# Reshaping a nanobody against a molybdopterin synthase sulfur carrier

A phenylalanine sits on one strand of this target, offering an aromatic ring for hydrophobic contact and a backbone for hydrogen bonding. The protein is the molybdopterin synthase sulfur carrier subunit from Planctomycetota, and the binder was a 123-residue nanobody. Every structure and binding outcome here was computed from models of the pair, and none was measured.

Target sequence: MIRVEFYGIARARAGVAQVDIEAATLGAAVNLLGQKFPDLASECFQGQQLRSGYLANINGQQFTTDASHQLLDGDNLLILSADAGG

Starting nanobody: QVQLVESGGGLVQAGGSLRLSCTASGRTSSILVMAWFRQAPGKERDRVSAIIVIVGRPWYHDSVKGRFTISRDNAKNTVYLQMNSLKPEDTAVYYCAASSGGEVRYPEDYDYWGQGTQVTVSS

Structure prediction before any mutation:
Amino acid sequence: MIRVEFYGIARARAGVAQVDIEAATLGAAVNLLGQKFPDLASECFQGQQLRSGYLANINGQQFTTDASHQLLDGDNLLILSADAGG
Amino acid sequence: QVQLVESGGGLVQAGGSLRLSCTASGRTSSILVMAWFRQAPGKERDRVSAIIVIVGRPWYHDSVKGRFTISRDNAKNTVYLQMNSLKPEDTAVYYCAASSGGEVRYPEDYDYWGQGTQVTVSS
């Protein structure tokens, strides 16, 4: 089980603050989330990738956009917008 | 580029509290994470707590969970570490650090550092 936390625009489009899913990679997680939350997919995802302007962070320890990045049972996956301004 | 200035360190008895502050100035728009590290004599610099600054999502090392709270004030470009129930083992120089992304677990992952502030917890 992966806990997914949504922030900013991703949270608004998902309609919930968090959800638990089964996924072994970031790309698999993005795919499942897009099926579950169509508005999130249309705004934040393209295929198994996050669109430009959005970030994934694993466990507060690593930012990544790599769809093949491994997810382990008990991981927290954060979906958030990149802040372009200061 | 980016300057980090810590404050709030000092001497406190075990069981006491301190609040550290770290204010960022300069080109702060690229900063994604601000973190507190600590280094005791003869030890490596370890990450104590961190915050993803744009959303306020905290992280804590297990040794400080429930005792320390990290927070931010975006209007002041300032991050705080509230340290409660302090123990002699918490004695160290505490450093503020900032990173623009990627891996953010280790000292080498951070681009900017403050000068450090001493925290001493007496028994």

Residues are numbered sequentially along each chain, without an antibody numbering scheme.

At the start, the nanobody's Leu32 and Val33 in CDR1 and Ile52 in CDR2 gathered around that phenylalanine, the target's Phe63. Further along CDR2, Ile54, Val55 and Arg57 covered the target's Leu80, Tyr7, Leu78 and Glu5. CDR3 ran beside the target strand from Gln61 to Phe63. Each variant was made from, and compared with, the best design so far, and all substitutions were in the nanobody.

## Trp59Thr

Trp59Thr, in CDR2, was predicted to be tolerated. The tryptophan had only grazed the target's Asn59 and Gln61, and threonine similarly brushed Asn59 and Gly60, while the nanobody's Val104 picked up contact with Phe63. The large ring apparently contributed little in this design, though with nothing gained overall, it stayed.

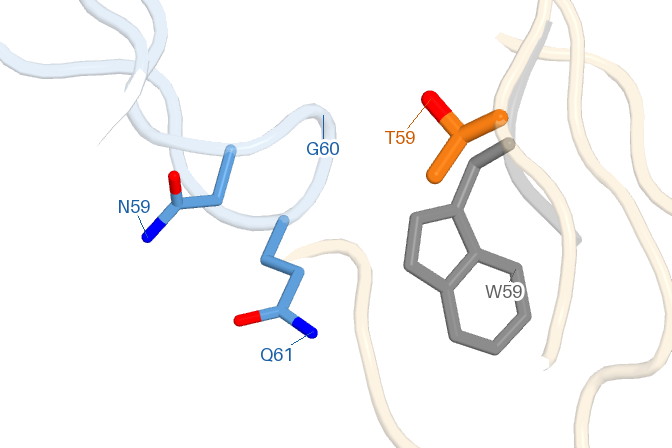
Trp59Thr, with the old side chain in gray, the new one in orange and the target's Asn59, Gly60 and Gln61 in blue. The close-ups each come from a single predicted structure, whose polar contacts are dashed; some don't hold up in repeat predictions, and the text doesn't count them.

## Val104Phe

The CDR3 variant Val104Phe was predicted to bind worse. Valine had rested against the target's Gln61 and shared a backbone hydrogen bond with it. With phenylalanine, the model could not place the nanobody reliably. Valine favors an extended backbone, and the much larger ring may have disturbed the close strand pairing.

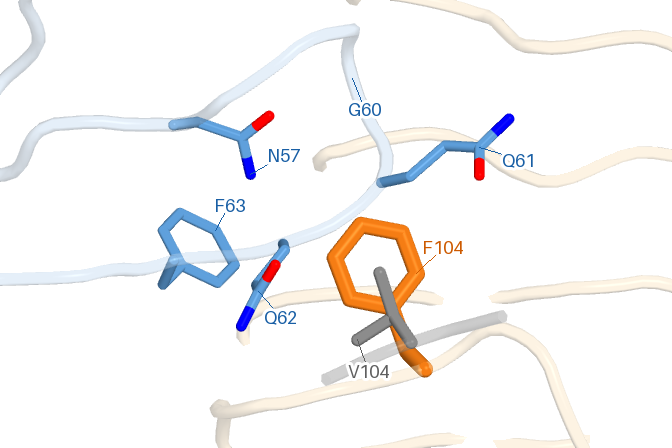
Val104Phe beside the target's Asn57 and Gly60 through Phe63.

## Arg57Pro

Arg57Pro was predicted to impair binding. This CDR2 arginine had formed a salt bridge with the target's Glu5 and lain across Tyr7 and Leu78. The variant had no dependable pose, but proline offers neither the charge nor the reach for those contacts, and it also restricts the backbone.

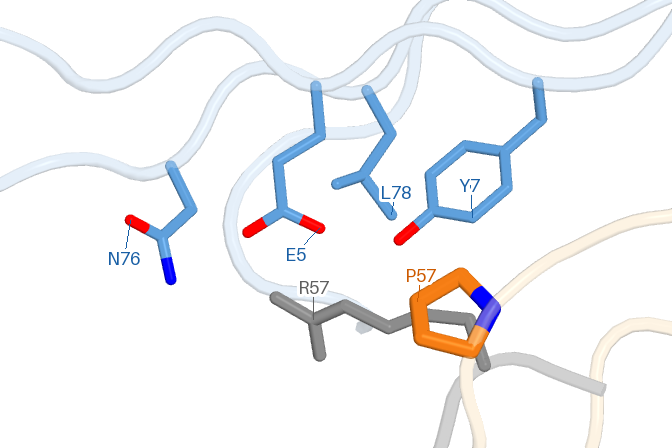
Arg57Pro with the target's Glu5, Tyr7, Asn76 and Leu78.

## Ile52Thr

With Ile52Thr, predicted binding was much worse. Isoleucine had nestled against the target's Asn57 and Phe63, and its replacement left the docking uncertain. Threonine keeps the branched shape but is shorter and carries a hydroxyl, which suggests that this spot needs nonpolar bulk.

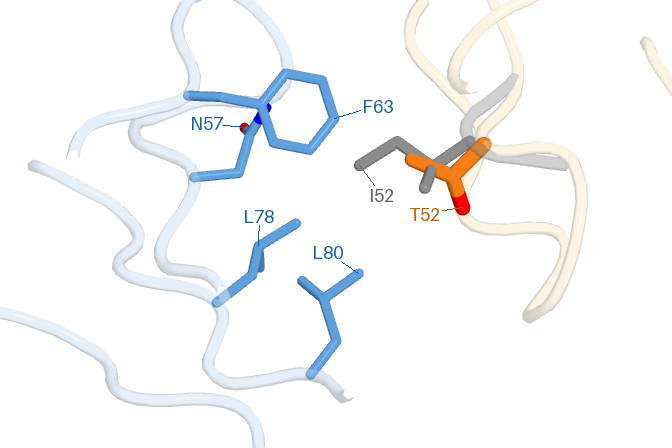
Ile52Thr, overlaid on the earlier design's pose, with the target's Asn57, Phe63, Leu78 and Leu80.

## Ser29Gln

Ser29Gln, in CDR1, made no appreciable difference to predicted binding and was not kept. Neither side chain held a lasting contact with the target. Elsewhere, the nanobody's Trp59 met Gln61, Val104 met Phe63 and Arg105 hydrogen-bonded to Gln62, while Arg57 left Tyr7. These shifts brought no net benefit.

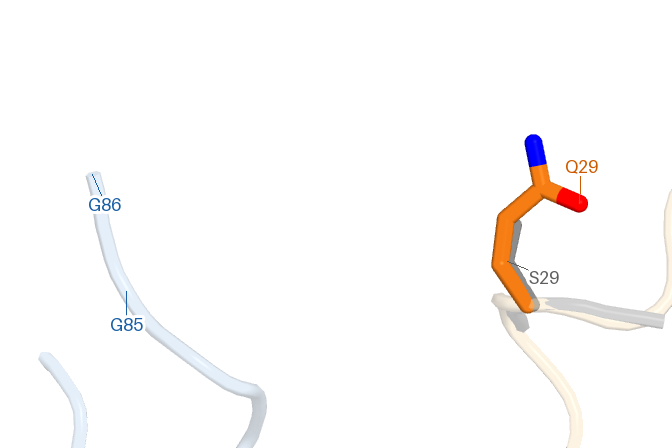
Ser29Gln near the target's Gly85 and Gly86.

## Ile54Leu

Predicted binding held steady with Ile54Leu. The CDR2 isoleucine had leaned on the target's Leu80, whereas leucine reached Ala82 and Ala84. One hydrophobic contact seems to have been traded for another of similar worth, and Ile54 remained.

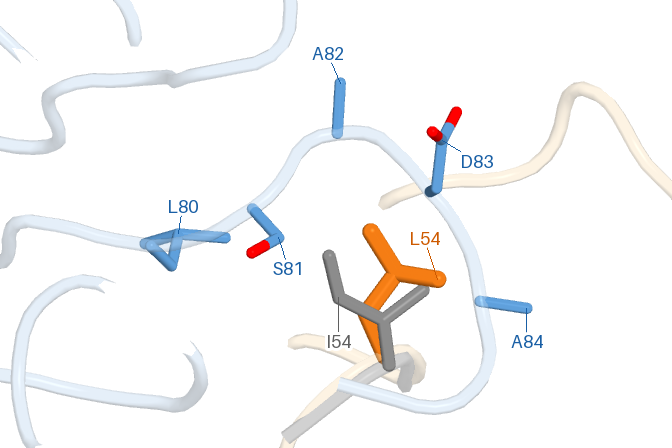
Ile54Leu alongside the target's Leu80 through Ala84.

## Arg105Gln

Arg105Gln, in CDR3, was predicted to improve binding greatly, and the variant became the best design so far. Both side chains lay against the target's Gln61, so the local contact did not explain the gain. The new contacts appeared in CDR2, where Arg57 hydrogen-bonded to the target's Asn76 and Trp59 settled against Asn59 and Gly60. Removing a long, charged side chain may have let the whole nanobody seat more snugly.

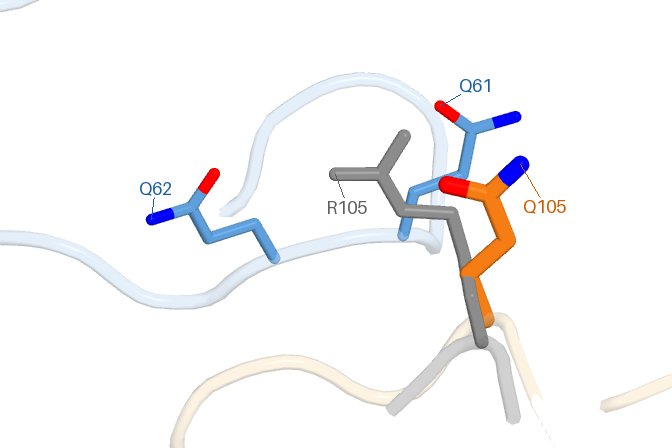
Arg105Gln next to the target's Gln61 and Gln62.

## Gly101Glu and Gly102Arg

Together, Gly101Glu and Gly102Arg were predicted to be severely damaging. In CDR3, Gly101 had skimmed the target's Phe63 and Gly102 had hydrogen-bonded to it, backbone to backbone. No trustworthy pose emerged for the variant. Glycines allow close approach and unusual backbone angles, both of which long charged side chains could prevent, but the effects of the two substitutions could not be separated.

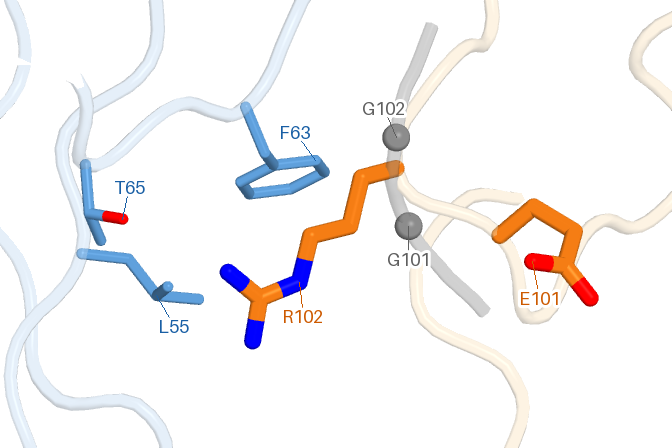
Gly101Glu and Gly102Arg with the target's Leu55, Phe63 and Thr65.

## Arg57Glu

The Arg57Glu variant was predicted to bind far worse. By now, the arginine's partners on the target were Glu5, Tyr7, Leu78 and Asn76. The variant's placement was unresolved, but reversing the charge would put a carboxylate near Glu5, probably turning attraction into repulsion.

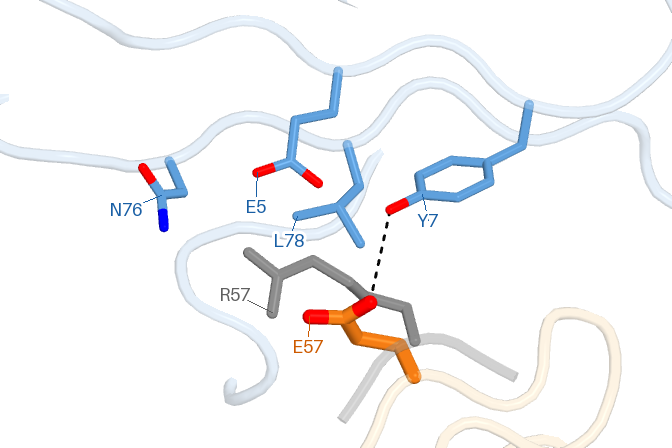
Arg57Glu among the target's Glu5, Tyr7, Asn76 and Leu78.

## Ser29Asp

Ser29Asp was predicted to be neutral, so serine stayed. Like serine and glutamine, aspartate found no stable partner on the target. This CDR1 position seemed to lie outside the working interface, where even a negative charge mattered little.

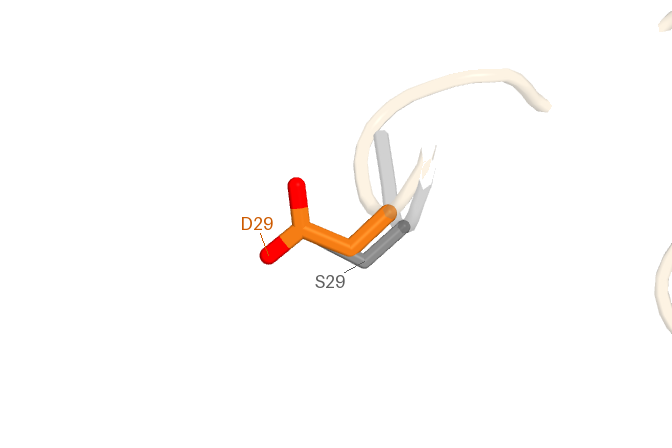
Ser29Asp, with no target residue close enough to be drawn.

## Ile52Ser

Predicted binding fell sharply with Ile52Ser. The model gave no reliable arrangement to compare with isoleucine's fit against the target's Asn57 and Phe63. Serine is even smaller than threonine, and the two results together implied that a short polar side chain cannot fill this space beside the aromatic ring.

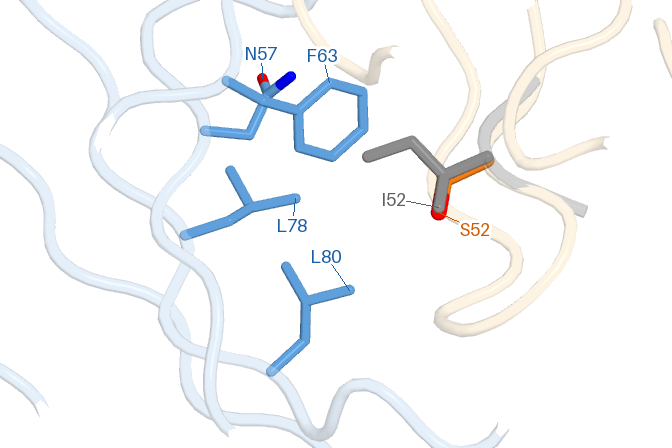
Ile52Ser, superimposed on the earlier design's pose, with the target's Asn57, Phe63, Leu78 and Leu80.

## Arg57His and Gly101Val

Combining Arg57His with Gly101Val was predicted to impair binding heavily. Arg57 had linked the target's Glu5, Tyr7, Asn76 and Leu78, and Gly101 had sat at the edge of Phe63. The variant's binding mode was uncertain. Histidine is short and mostly uncharged, making it a poor salt-bridge partner, while valine could crowd CDR3. Either or both might have been responsible.

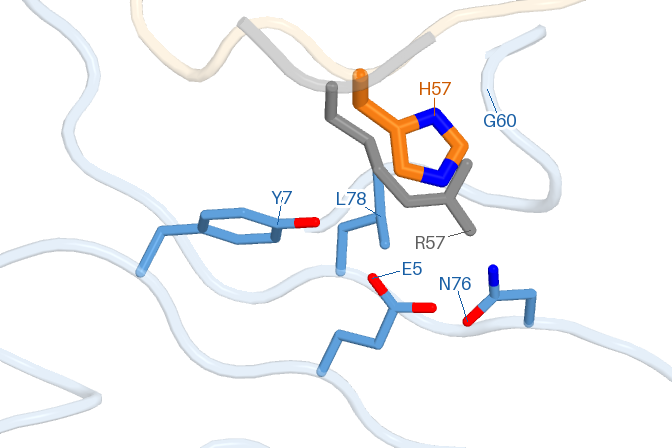
Arg57His with the target's Glu5, Tyr7, Gly60, Asn76 and Leu78.

## Leu32Arg and Glu103Ser

The pair Leu32Arg and Glu103Ser was predicted to be advantageous, and both were carried forward. In CDR1, leucine had touched the target's Leu55 and Phe63, while arginine kept only Phe63. In CDR3, glutamate had pressed against Gln62, while serine made just glancing contact with Gln61 and Gln62.

Elsewhere, the backbone of the nanobody's Gly102 gained a hydrogen bond to Gln62, Val55 took over from Ile54 against Leu80, and Arg57 lost its bond to Asn76. Arginine can lie favorably along an aromatic ring, and serine may have freed Gln62 for its new bond, but neither substitution was tested alone.

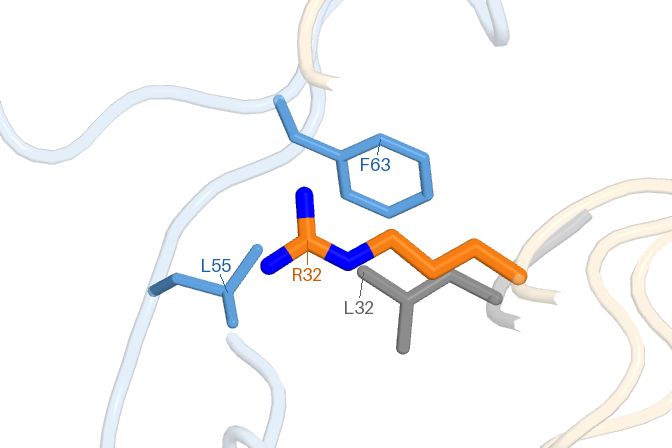
Leu32Arg beside the target's Leu55 and Phe63.

## Val55Ile

Val55Ile left predicted binding essentially unchanged and was set aside. The CDR2 valine had contacted the target's Tyr7 and Leu80. Isoleucine held on to Tyr7, and the neighboring Ile54 returned to Leu80, so the same hydrophobic patch stayed covered.

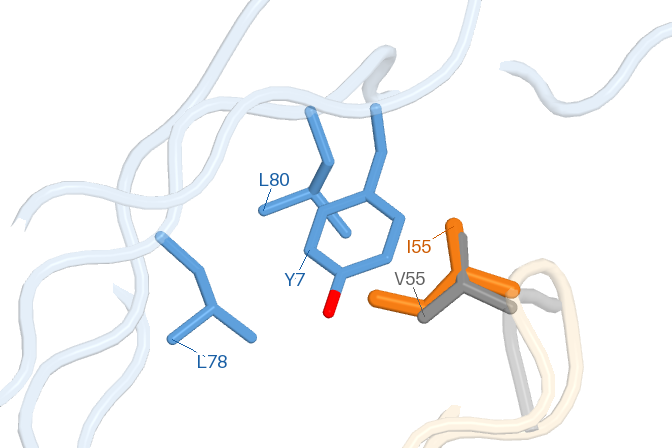
Val55Ile with the target's Tyr7, Leu78 and Leu80.

## Val33Ile

The Val33Ile variant was predicted to bind better and took over as the best design so far. Both residues sat against the target's Phe63, and no new partner appeared. Isoleucine's extra carbon plausibly filled the space between CDR1 and the ring more completely.

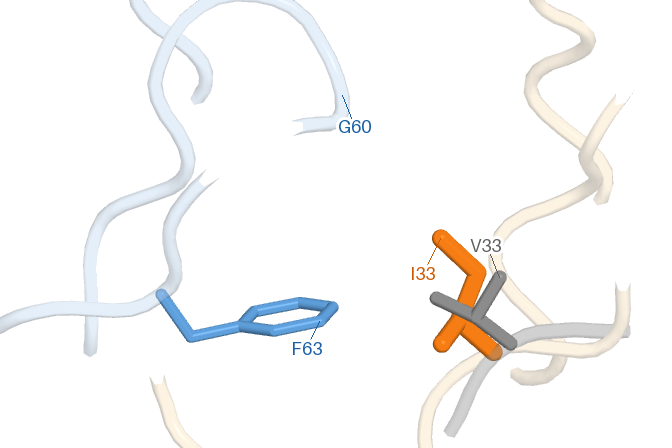
Val33Ile near the target's Gly60 and Phe63.

## Gln105Ala

Gln105Ala was predicted to be tolerated, without an advantage that would displace glutamine. Alanine still touched the target's Gln61, so the amide appeared dispensable. The earlier gain at this position therefore probably came from losing arginine more than from acquiring glutamine.

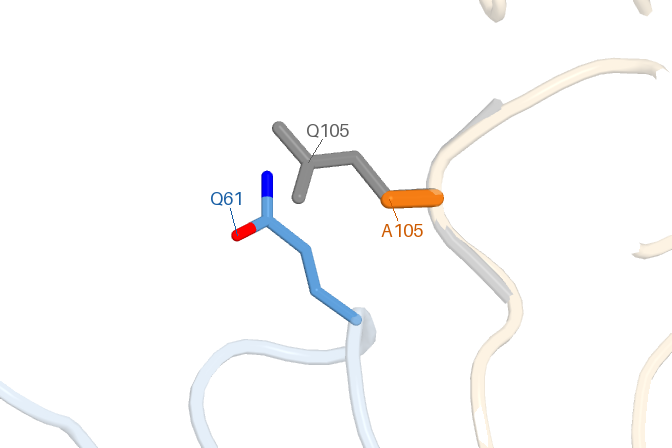
Gln105Ala next to the target's Gln61.

## Arg57Trp

Arg57Trp was predicted to worsen binding. At this stage, arginine made its salt bridge to the target's Glu5 and lay against Leu78. Tryptophan hydrogen-bonded to Glu5 and spread across Tyr7, Asn59, Gly60, Asn76 and Leu78, but the nanobody's Trp59 lost its hold on Asn59, Gly60 and Asn76. Much of the new ring's coverage thus came at a neighbor's expense, and a neutral hydrogen bond presumably could not replace the charge pair.

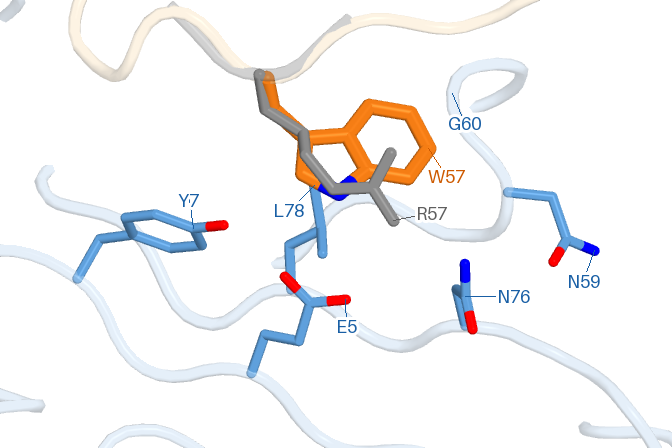
Arg57Trp among the target's Glu5, Tyr7, Asn59, Gly60, Asn76 and Leu78.

## Arg57Asn

For Arg57Asn, the prediction was much worse binding. Asparagine hydrogen-bonded to the target's Tyr7 and touched both Tyr7 and Leu78, but the salt bridge to Glu5 was gone. The nanobody's Trp59 again came away from Asn59, Gly60 and Asn76. As with the other replacements here, the likely problem was the absence of a long, positively charged side chain.

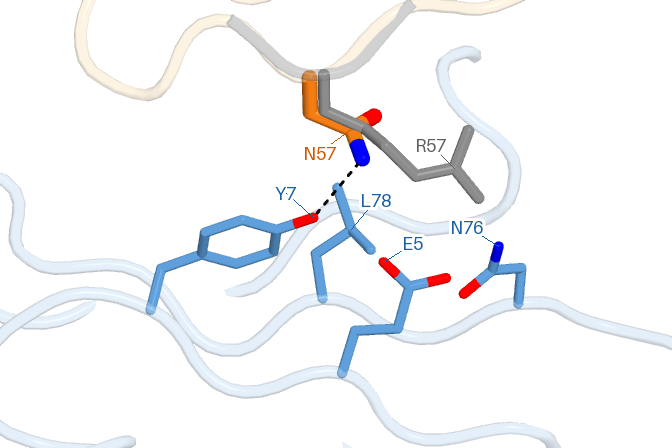
Arg57Asn with the target's Glu5, Tyr7, Asn76 and Leu78.

## The final design

The best design overall carried Leu32Arg, Val33Ile, Glu103Ser and Arg105Gln. It was predicted to bind far better than the starting nanobody, and its interface was modeled with confidence. That interface also included a hydrogen bond from the framework residue Arg47 to the backbone of the target's Gly60, with the nanobody's Trp59 lying against Asn59, Gly60, Asn76 and Leu78.

Final nanobody: QVQLVESGGGLVQAGGSLRLSCTASGRTSSIRIMAWFRQAPGKERDRVSAIIVIVGRPWYHDSVKGRFTISRDNAKNTVYLQMNSLKPEDTAVYYCAASSGGSVQYPEDYDYWGQGTQVTVSS

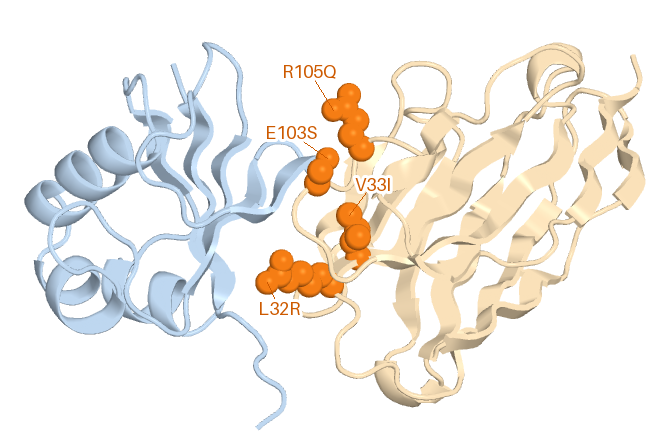
The final complex, with the target in pale blue, the nanobody in pale orange and the side chains that differ from the start as orange spheres.

## What this target wants from a binder

The predictions favor close nonpolar contact around the target's Phe63, supplied by isoleucines at nanobody positions 33 and 52. Small polar residues at 52 are best avoided. Arginine at 32 also fits beside the ring, although its benefit was seen only together with serine at 103.

Opposite the target's Glu5, the models favor arginine at position 57. Every replacement lowered predicted binding, even one that touched more of the target. Nearby, aliphatic side chains at 54 and 55 cover Leu80 and Tyr7, with some latitude in shape.

Along the target strand from Gln61 to Phe63, the predictions favor a slim CDR3 that preserves the backbone hydrogen bonds of Gly102 and Val104. That means avoiding a bulky ring at 104 and choosing a neutral residue such as glutamine or alanine over arginine at 105. Keeping glycine at 101 and 102 is the cautious choice, since those positions were changed only in paired substitutions.